The target is a DUF5680 domain-containing protein.

Target sequence: MTSDTLIKADTDVLASFLVEAKRKTYAANGESGEERRADGGRELTYESGQFLYRDRYYGFNPFVGQELVFKKGQCIWAMNYYGEVSPEVVDVKAVYAFLKAALREVDTRNPFRGPYNFTDEKYSYQNVCGGNVERFNGREVIKRGDFEIYKLSYQGGLVKI

Starting binder sequence: NDEDIKLDVEEEIVEDENGEEVYQSKAAGPLGMMQNFLIQILVMRKKLKGKKDEQKKFKKQVKSQLEILEDMLDDEQKKVIEEKVEELLKKMN

This is the structural model for those sequences.
Amino acid sequence: MTSDTLIKADTDVLASFLVEAKRKTYAANGESGEERRADGGRELTYESGQFLYRDRYYGFNPFVGQELVFKKGQCIWAMNYYGEVSPEVVDVKAVYAFLKAALREVDTRNPFRGPYNFTDEKYSYQNVCGGNVERFNGREVIKRGDFEIYKLSYQGGLVKI
Amino acid sequence: NDEDIKLDVEEEIVEDENGEEVYQSKAAGPLGMMQNFLIQILVMRKKLKGKKDEQKKFKKQVKSQLEILEDMLDDEQKKVIEEKVEELLKKMN
């Protein structure tokens, strides 16, 4: 009872931090600089209070990455993802620009990727997710008309040492 | 009847950014995705009551999302989720 209450309060704080981190890293390119790693990876970080968020990813298409949250230097949460744009797509960067717009709409109901649905005149973004911040998995898709042109799978949860 | 669909997955009530009550499945994997999907439909059915144009748009969205979900389901799970989704959408008014 008391332990379950403390876990829920901590997970609510974590979900709020994740939304804050993602909006700061996705929405404002100048607030959190992307670092290029020697191994070819790219990294975004965000820190607030006791939490440090790190998103590190590799490749252009397909791409793979990992988000971590540290509390007082200790990893407490992780998410892995793997995404790809269909080979028929000529303008991959346009798809990624739309994806970035969708990801800016993240909220605490689903703090992992984007909202369940986001559309503009060209594209639709949809996200299906099971679980919660403690343990989750999901898939996001972008379509142009009826054609799926992008997909990404993700999973993660709390990490115990 | 439609209140009974996946109601046992509503053990945890949380609030969204607007202070609205939402239910969230704690299960991961296909079962959890099915449960969260049905919960989303129940929540939106309540929000869209009486809004016919938005209901029509939402029904199209649901069918598109169901295709994504079904890519991760076996045949029995597809049959179950299709039947439950049809029942929930039929009762939108």

Every structure described here, and every verdict on whether a change strengthens, weakens or maintains binding, comes from computation rather than measurement.

The first mutant, D71E, is predicted to bind about as well as the starting design. Asp71, in the binder's second helix, forms a salt bridge with Arg139 of the target. Glutamate keeps that bridge, but its longer side chain also comes close to the target's negatively charged Glu148. Either acid can apparently serve the arginine, and the starting design remains the current lead.

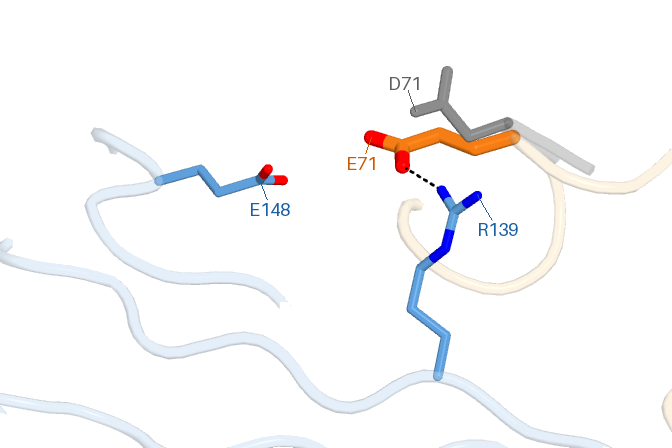
Close-up of D71E with target Arg139 and Glu148, showing the old side chain in gray, the new one in orange and the target's residues in blue. Here and below, any dashes link polar atoms that lie close in one sampled model; the text counts only contacts that most of the models share.

E17R, in a binder loop, has a neutral influence on predicted binding. Glu17 sits near a like charge, the target's Asp107. Reversing the charge removes that pairing but places the new arginine near the target's Arg23. One repulsion seems to have been traded for another, and the substitution is not kept.

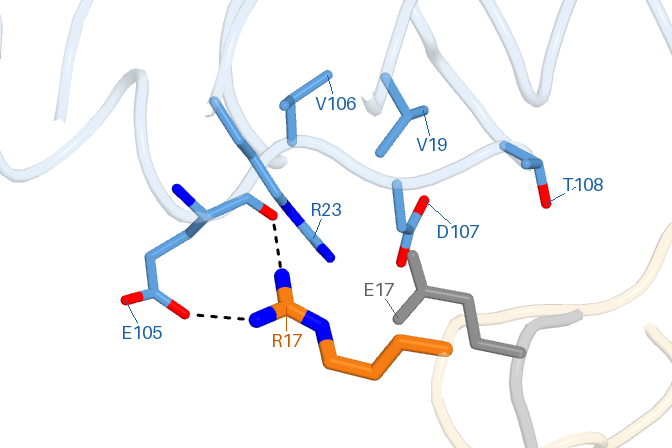
Close-up of E17R with nearby target residues, including Arg23 and Asp107.

With A28G/Q61H, the binder is predicted to be looser than the current lead. In the lead, Ala28 rests against the target's Arg135 from a loop, while Gln61 in the second helix hydrogen bonds to Asn117 and, through a backbone contact, to Gln126. The mutant cannot be placed reliably on the target, so its contacts are unknown. Glycine removes a methyl group and makes the loop more flexible, and histidine may not reproduce the reach of glutamine. Either could be responsible.

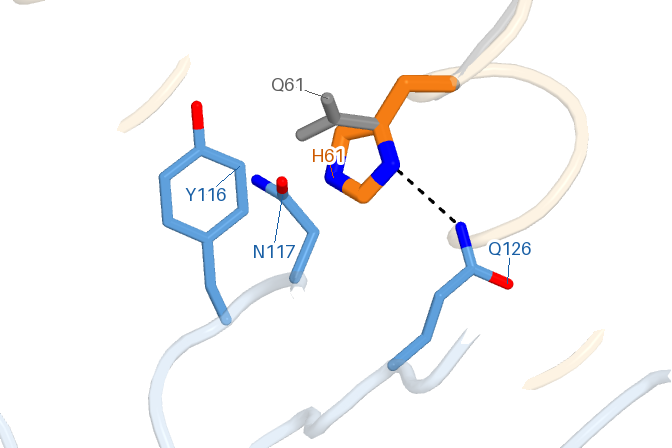
Close-up of Q61H with target Tyr116, Asn117 and Gln126.

Mutant G32W/Q40W behaves in the model as a compromised binder. Both positions lie in the first helix, where Gly32 just grazes the target's Cys129 and Gly130, and Gln40 lies against Tyr116. No dependable binding mode emerges with the tryptophans in place. A glycine this close to the target may leave little room for a large ring, although the simultaneous change at position 40 prevents a firm assignment.

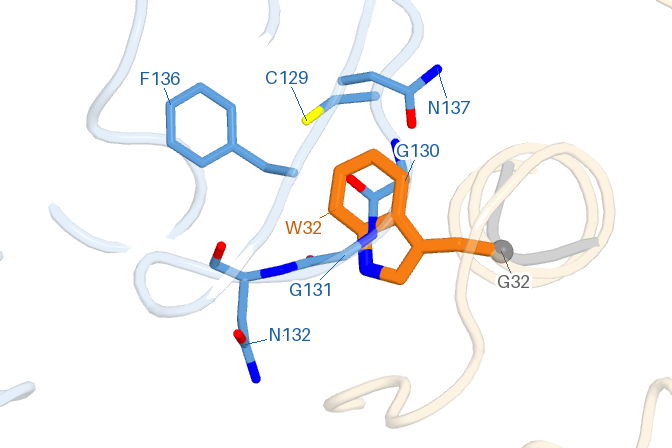
Close-up of G32W, with the mutant laid onto the earlier design's pose, near target residues including Cys129, Gly130 and Gly131.

S25T/A27E, in the loop before the first helix, favors binding in the prediction. Ser25 only brushes the target's Gly131 and Asn132, whereas Thr25 hydrogen bonds to the backbone of Gly131 and makes a backbone hydrogen bond with Asn132. Glu27 retains the backbone-to-backbone bond that Ala27 made with Gly131. Nearby, the binder's Ala28 gains contact with target Phe136, while its Met33 loses contact with Gly138.

Threonine's branched side chain favors an extended backbone, which could help align this loop with the target. The new bonds point toward position 25, but neither substitution is tested alone. Both are carried forward in the new lead.

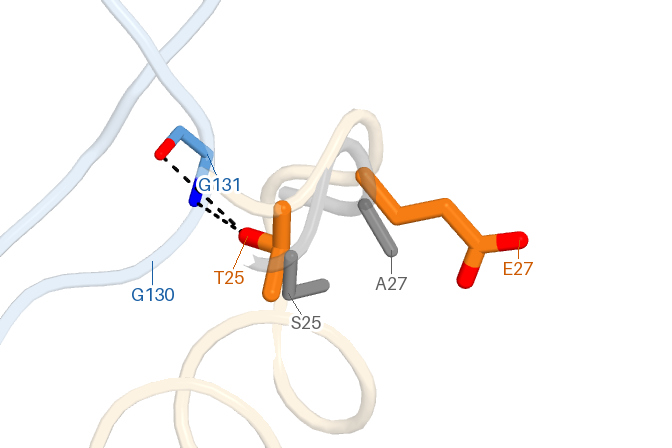
Close-up of S25T/A27E with target Gly130 and Gly131.

For T25A/G32K, the computed outcome is a far looser binder than the current lead, with no trustworthy placement on the target. Alanine strips away the hydroxyl and branching of Thr25, the residue that bonds with the target's Gly131 and Asn132. Lysine puts a long, charged chain where Gly32 lies close to Cys129 and Gly130. Lost hydrogen bonding and crowding are both plausible causes, and this pair cannot distinguish them.

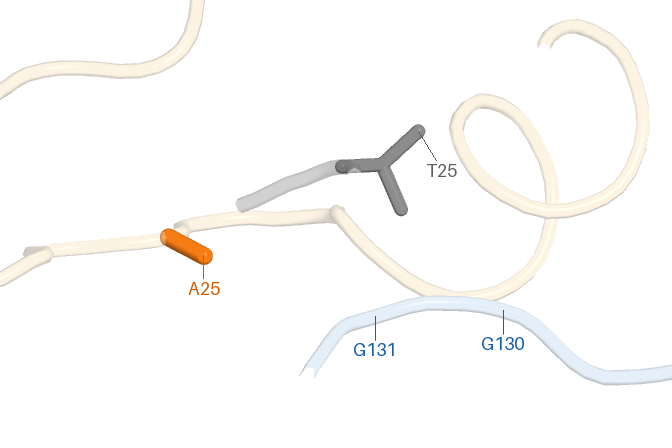
Close-up of T25A, with the mutant laid onto the earlier design's pose, beside target Gly130 and Gly131.

Mutant A28G/Q40F is modelled as a severely compromised binder, and its position on the target is again uncertain. In the current lead, Ala28 touches both Arg135 and Phe136 of the target, so glycine gives up a small but well-placed surface. Phenylalanine might seem a natural partner for the target's Tyr116, but it is more rigid than Gln40 and lacks its polar tip. Both A28G mutants fare poorly, as do both with a large aromatic at position 40, though always alongside another substitution.

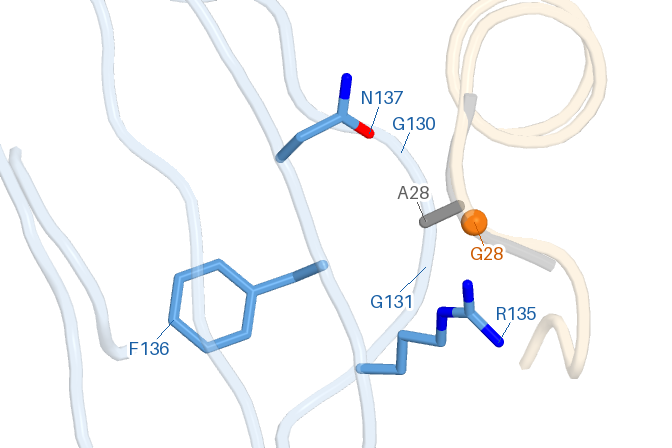
Close-up of A28G with nearby target residues, including Arg135, Phe136 and Asn137.

E11D is predicted to favor binding. Neither glutamate nor aspartate at this loop position makes a lasting contact with the target, and the differences appear elsewhere. The binder's Thr25 adds a backbone-to-backbone hydrogen bond with Gly131, and its Asn36 switches its hydrogen bond from the backbone of Cys129 to Tyr116. Shortening the side chain may subtly alter how the binder sits, but no direct contact explains the gain. The mutant becomes the current lead.

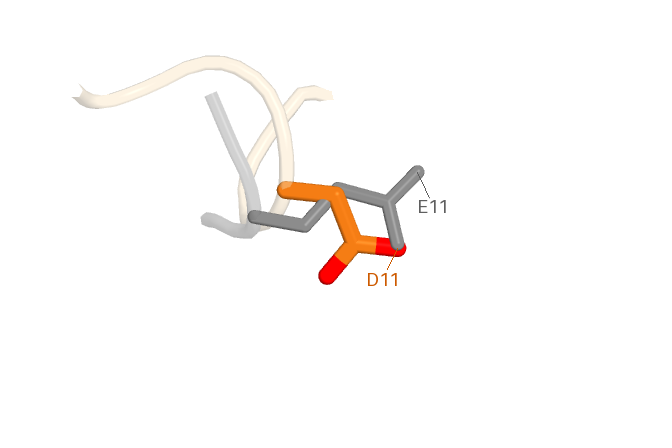
Close-up of E11D, with no target residue near enough to be drawn.

E21R/G32A/Q40H yields a binder that is likely looser than the current lead. The loop residue Glu21 lightly touches the target's Arg109, while arginine there has no steady partner. Ala32 now presses on Gly130, and His40 preserves the contact with Tyr116. Some contacts appear, including binder Gln65 against Val128, but Thr25 loses backbone hydrogen bonds with Gly131 and Asn132, and the binder's Tyr23 leaves Tyr116.

Even a methyl group at position 32 may be enough to displace the neighboring loop. That would fit the tryptophan and lysine mutants too, although it remains an inference from combined substitutions.

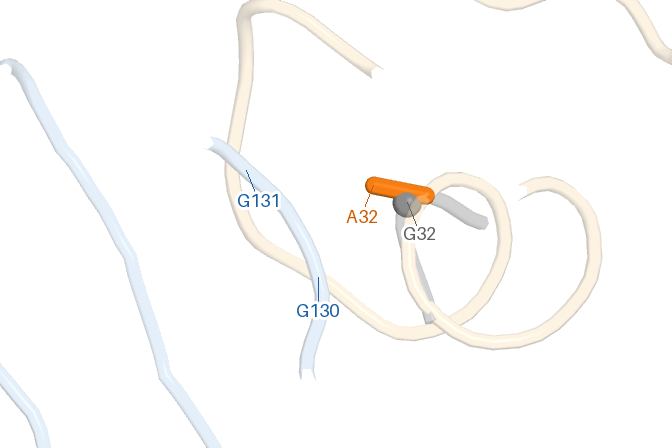
Close-up of G32A with target Gly130 and Gly131.

Mutant D16L/Q40E behaves as a weaker binder in the prediction. Asp16, in a loop, grazes the target's Thr108, and leucine finds no stable contact. Glu40 stays against Tyr116 and adds a salt bridge with Arg109. However, the binder's Tyr23 loses Tyr116, Met33 loses Val128, and Thr25 loses its backbone-to-backbone bond with Gly131. A new salt bridge looks attractive in isolation, but here it seems not to pay for the contacts lost around it.

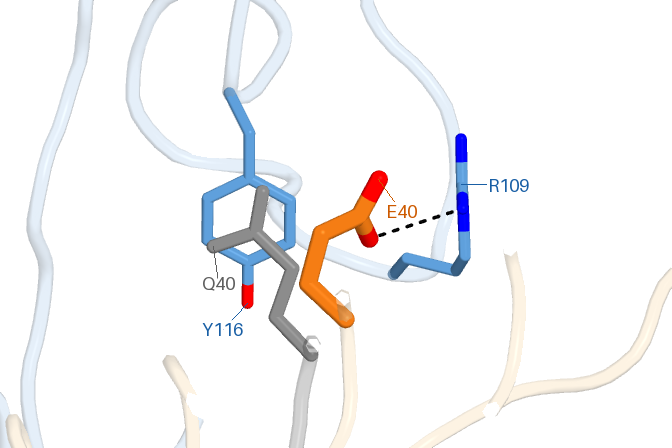
Close-up of Q40E with target Arg109 and Tyr116.

L69R, in the second helix, strongly disfavors binding in the model. Leu69 sits against Val128 on a target strand, a simple pairing of hydrophobic side chains, and the arginine mutant has no credible bound arrangement. Because this substitution stands alone, the effect belongs to position 69. The likely reason is that a long, charged side chain is costly to bury against valine and spoils the close fit that leucine provides.

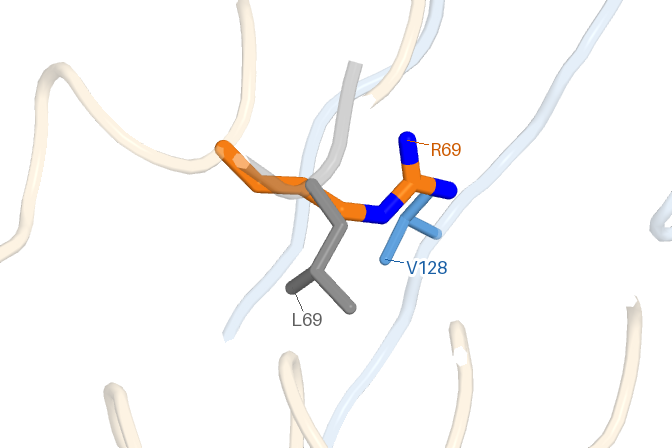
Close-up of L69R with target Val128.

With F37L/M44G, the binder is predicted to be tighter than the current lead. Both positions are in the first helix, and neither touches the target consistently before or after. In the second helix, Gln65 moves off the target's Gln126, settles against Val128 and hydrogen bonds to the backbone of Asn127. Smaller side chains might let the helices adjust, but glycine usually destabilizes a helix, and the contacts do not establish a cause. The pair is carried forward.

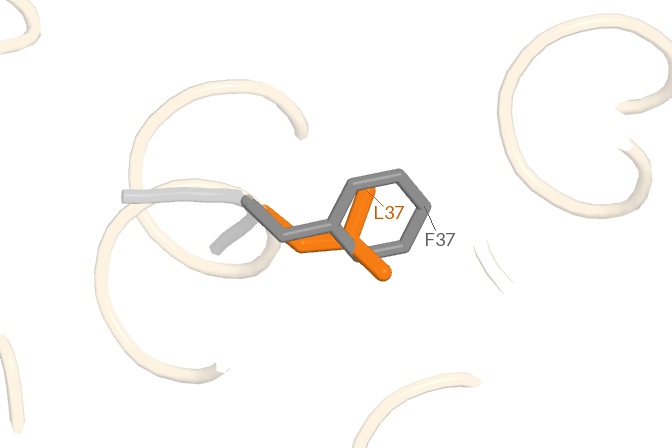
Close-up of F37L, with no target residue near enough to be drawn.

Mutant V14E/M72F/K90E is modelled as an improved binder. Position 14, in a loop, and position 90, in the third helix, have no steady target contact with either residue. Phe72 lies against the target's Arg139 as Met72 did, and an aromatic face suits arginine's flat, positively charged end. Elsewhere, the binder's Glu20 forms a salt bridge with Arg109 and its Gln24 hydrogen bonds to the backbone of Thr108. Contact with target Gln126 is regained by Gln65 and lost by Ile68. The benefit cannot be assigned to any one substitution, and all three enter the current lead.

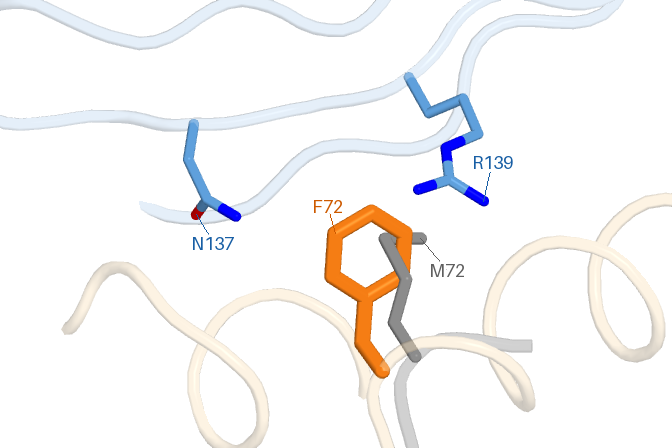
Close-up of M72F with target Asn137 and Arg139.

E12L has a neutral influence on computed binding. This loop position stays clear of the target with either side chain. The binder's Glu20 salt bridge, Gln24 hydrogen bond and Thr25 backbone-to-backbone bond disappear, while Asn36 regains its bond to the backbone of target Cys129. Individual contacts can evidently come and go with little overall effect, and the lead is unchanged.

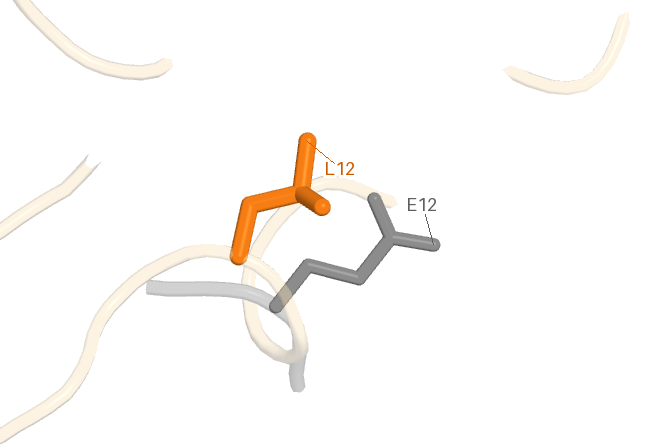
Close-up of E12L, with no target residue near enough to be drawn.

E12L/E21L gives a binder likely on par with the current lead. Leu12 again has no partner, and Leu21 gives up the faint contact of Glu21 with the target's Arg109. The binder's Glu20 and Gln24 lose their bonds and its Tyr23 leaves Tyr116, while Asn36 again reaches Cys129. Neither leucine finds a hydrophobic surface on the target, which may be why the pair offers nothing. It is not kept.

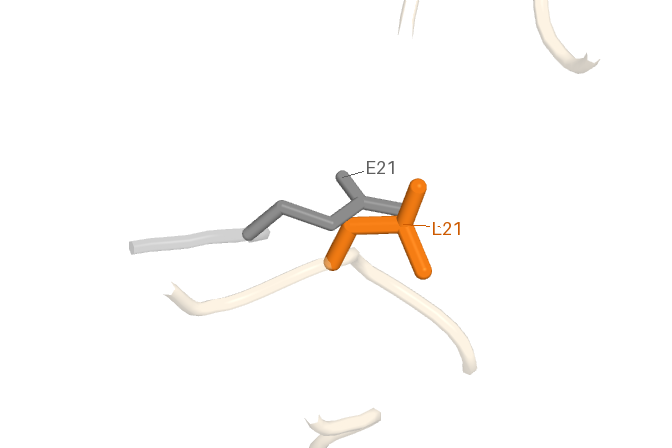
Close-up of E21L, with no target residue near enough to be drawn.

Mutant E21L/L31Q/D71E behaves in the model as an equivalent of the current lead. Leu21 skims the target's Arg109 much as glutamate did, position 31 in the first helix has no lasting target contact in either form, and Glu71 maintains the salt bridge with Arg139. The surrounding bonds shift as they did with E12L alone. The result agrees with the earlier tolerance for either acid at position 71, and the lead stays as it is.

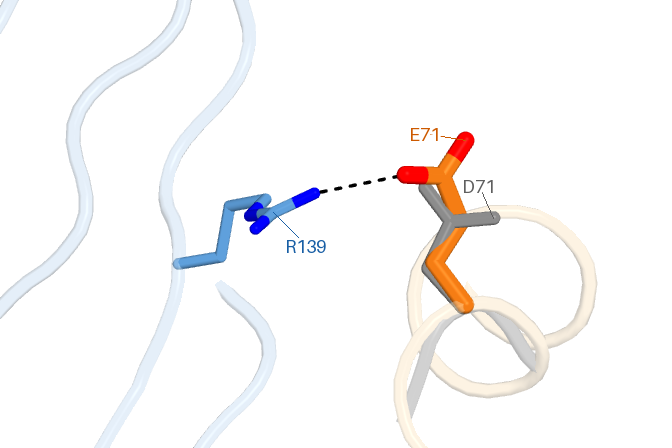
Close-up of D71E with target Arg139.

N1G, at the binder's amino terminus, leaves predicted binding essentially unchanged. Neither asparagine nor glycine engages the target, and the only contact lost is the salt bridge from binder Glu20 to Arg109. That bridge has now vanished in several mutants that match the lead, suggesting that it contributes little. The substitution is not carried forward.

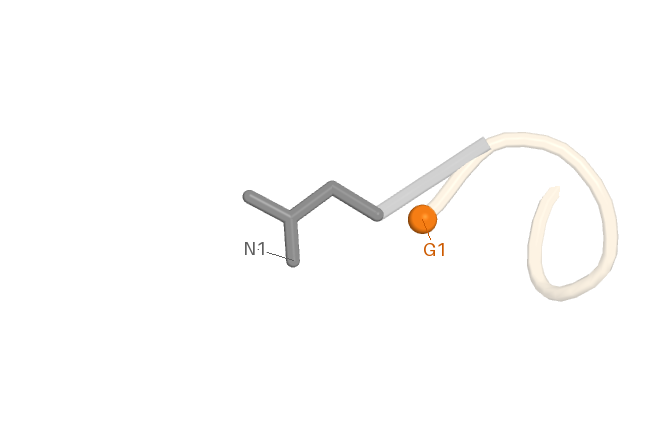
Close-up of N1G, with no target residue near enough to be drawn.

The best design overall is therefore E11D/V14E/S25T/A27E/F37L/M44G/M72F/K90E. It is predicted to bind far better than the starting design, with a confidently modelled interface.

Final binder sequence: NDEDIKLDVEDEIEEDENGEEVYQTKEAGPLGMMQNLLIQILVGRKKLKGKKDEQKKFKKQVKSQLEILEDFLDDEQKKVIEEKVEELLEKMN

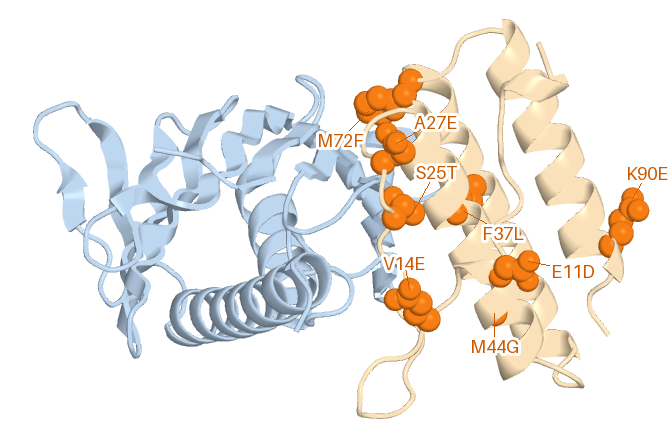
The whole final complex, with the target in pale blue, the binder in pale orange and the side chains that differ from the start as orange spheres.

Against this target, the predictions favor a hydrophobic center on Val128, covered by the binder's Met33, Ile68 and Leu69, with Gln65 alongside. Position 69 gives the clearest evidence, accommodating leucine but not arginine. Around that center, the second helix supplies polar partners: Gln61 and Ser64 for the target's Asn117, Gln126 and Lys143, Glu67 for Lys143, and either acid at position 71 for Arg139, with Phe72 resting on the same arginine. Several of these positions were never varied, so their roles rest on modelled contacts alone.

The favored designs also keep the binder loop from Thr25 to Gly29 hydrogen bonded along the target's Gly131, Asn132 and Asn137, with a small alanine at position 28 against Arg135 and Phe136. They retain glycine at position 32 and a neutral, flexible glutamine at position 40, which joins Tyr23 and Asn36 around the target's Tyr116. Every mutant altering positions 28, 32 or 40 is predicted to bind less well, though always with more than one substitution. Changes away from the interface can help, but added leucines in the outlying loops and salt bridges to Arg109 show no clear benefit. The predictions argue for avoiding a positive charge against Val128, bulk beside Gly130, and new contacts that come at the expense of the loop's fit.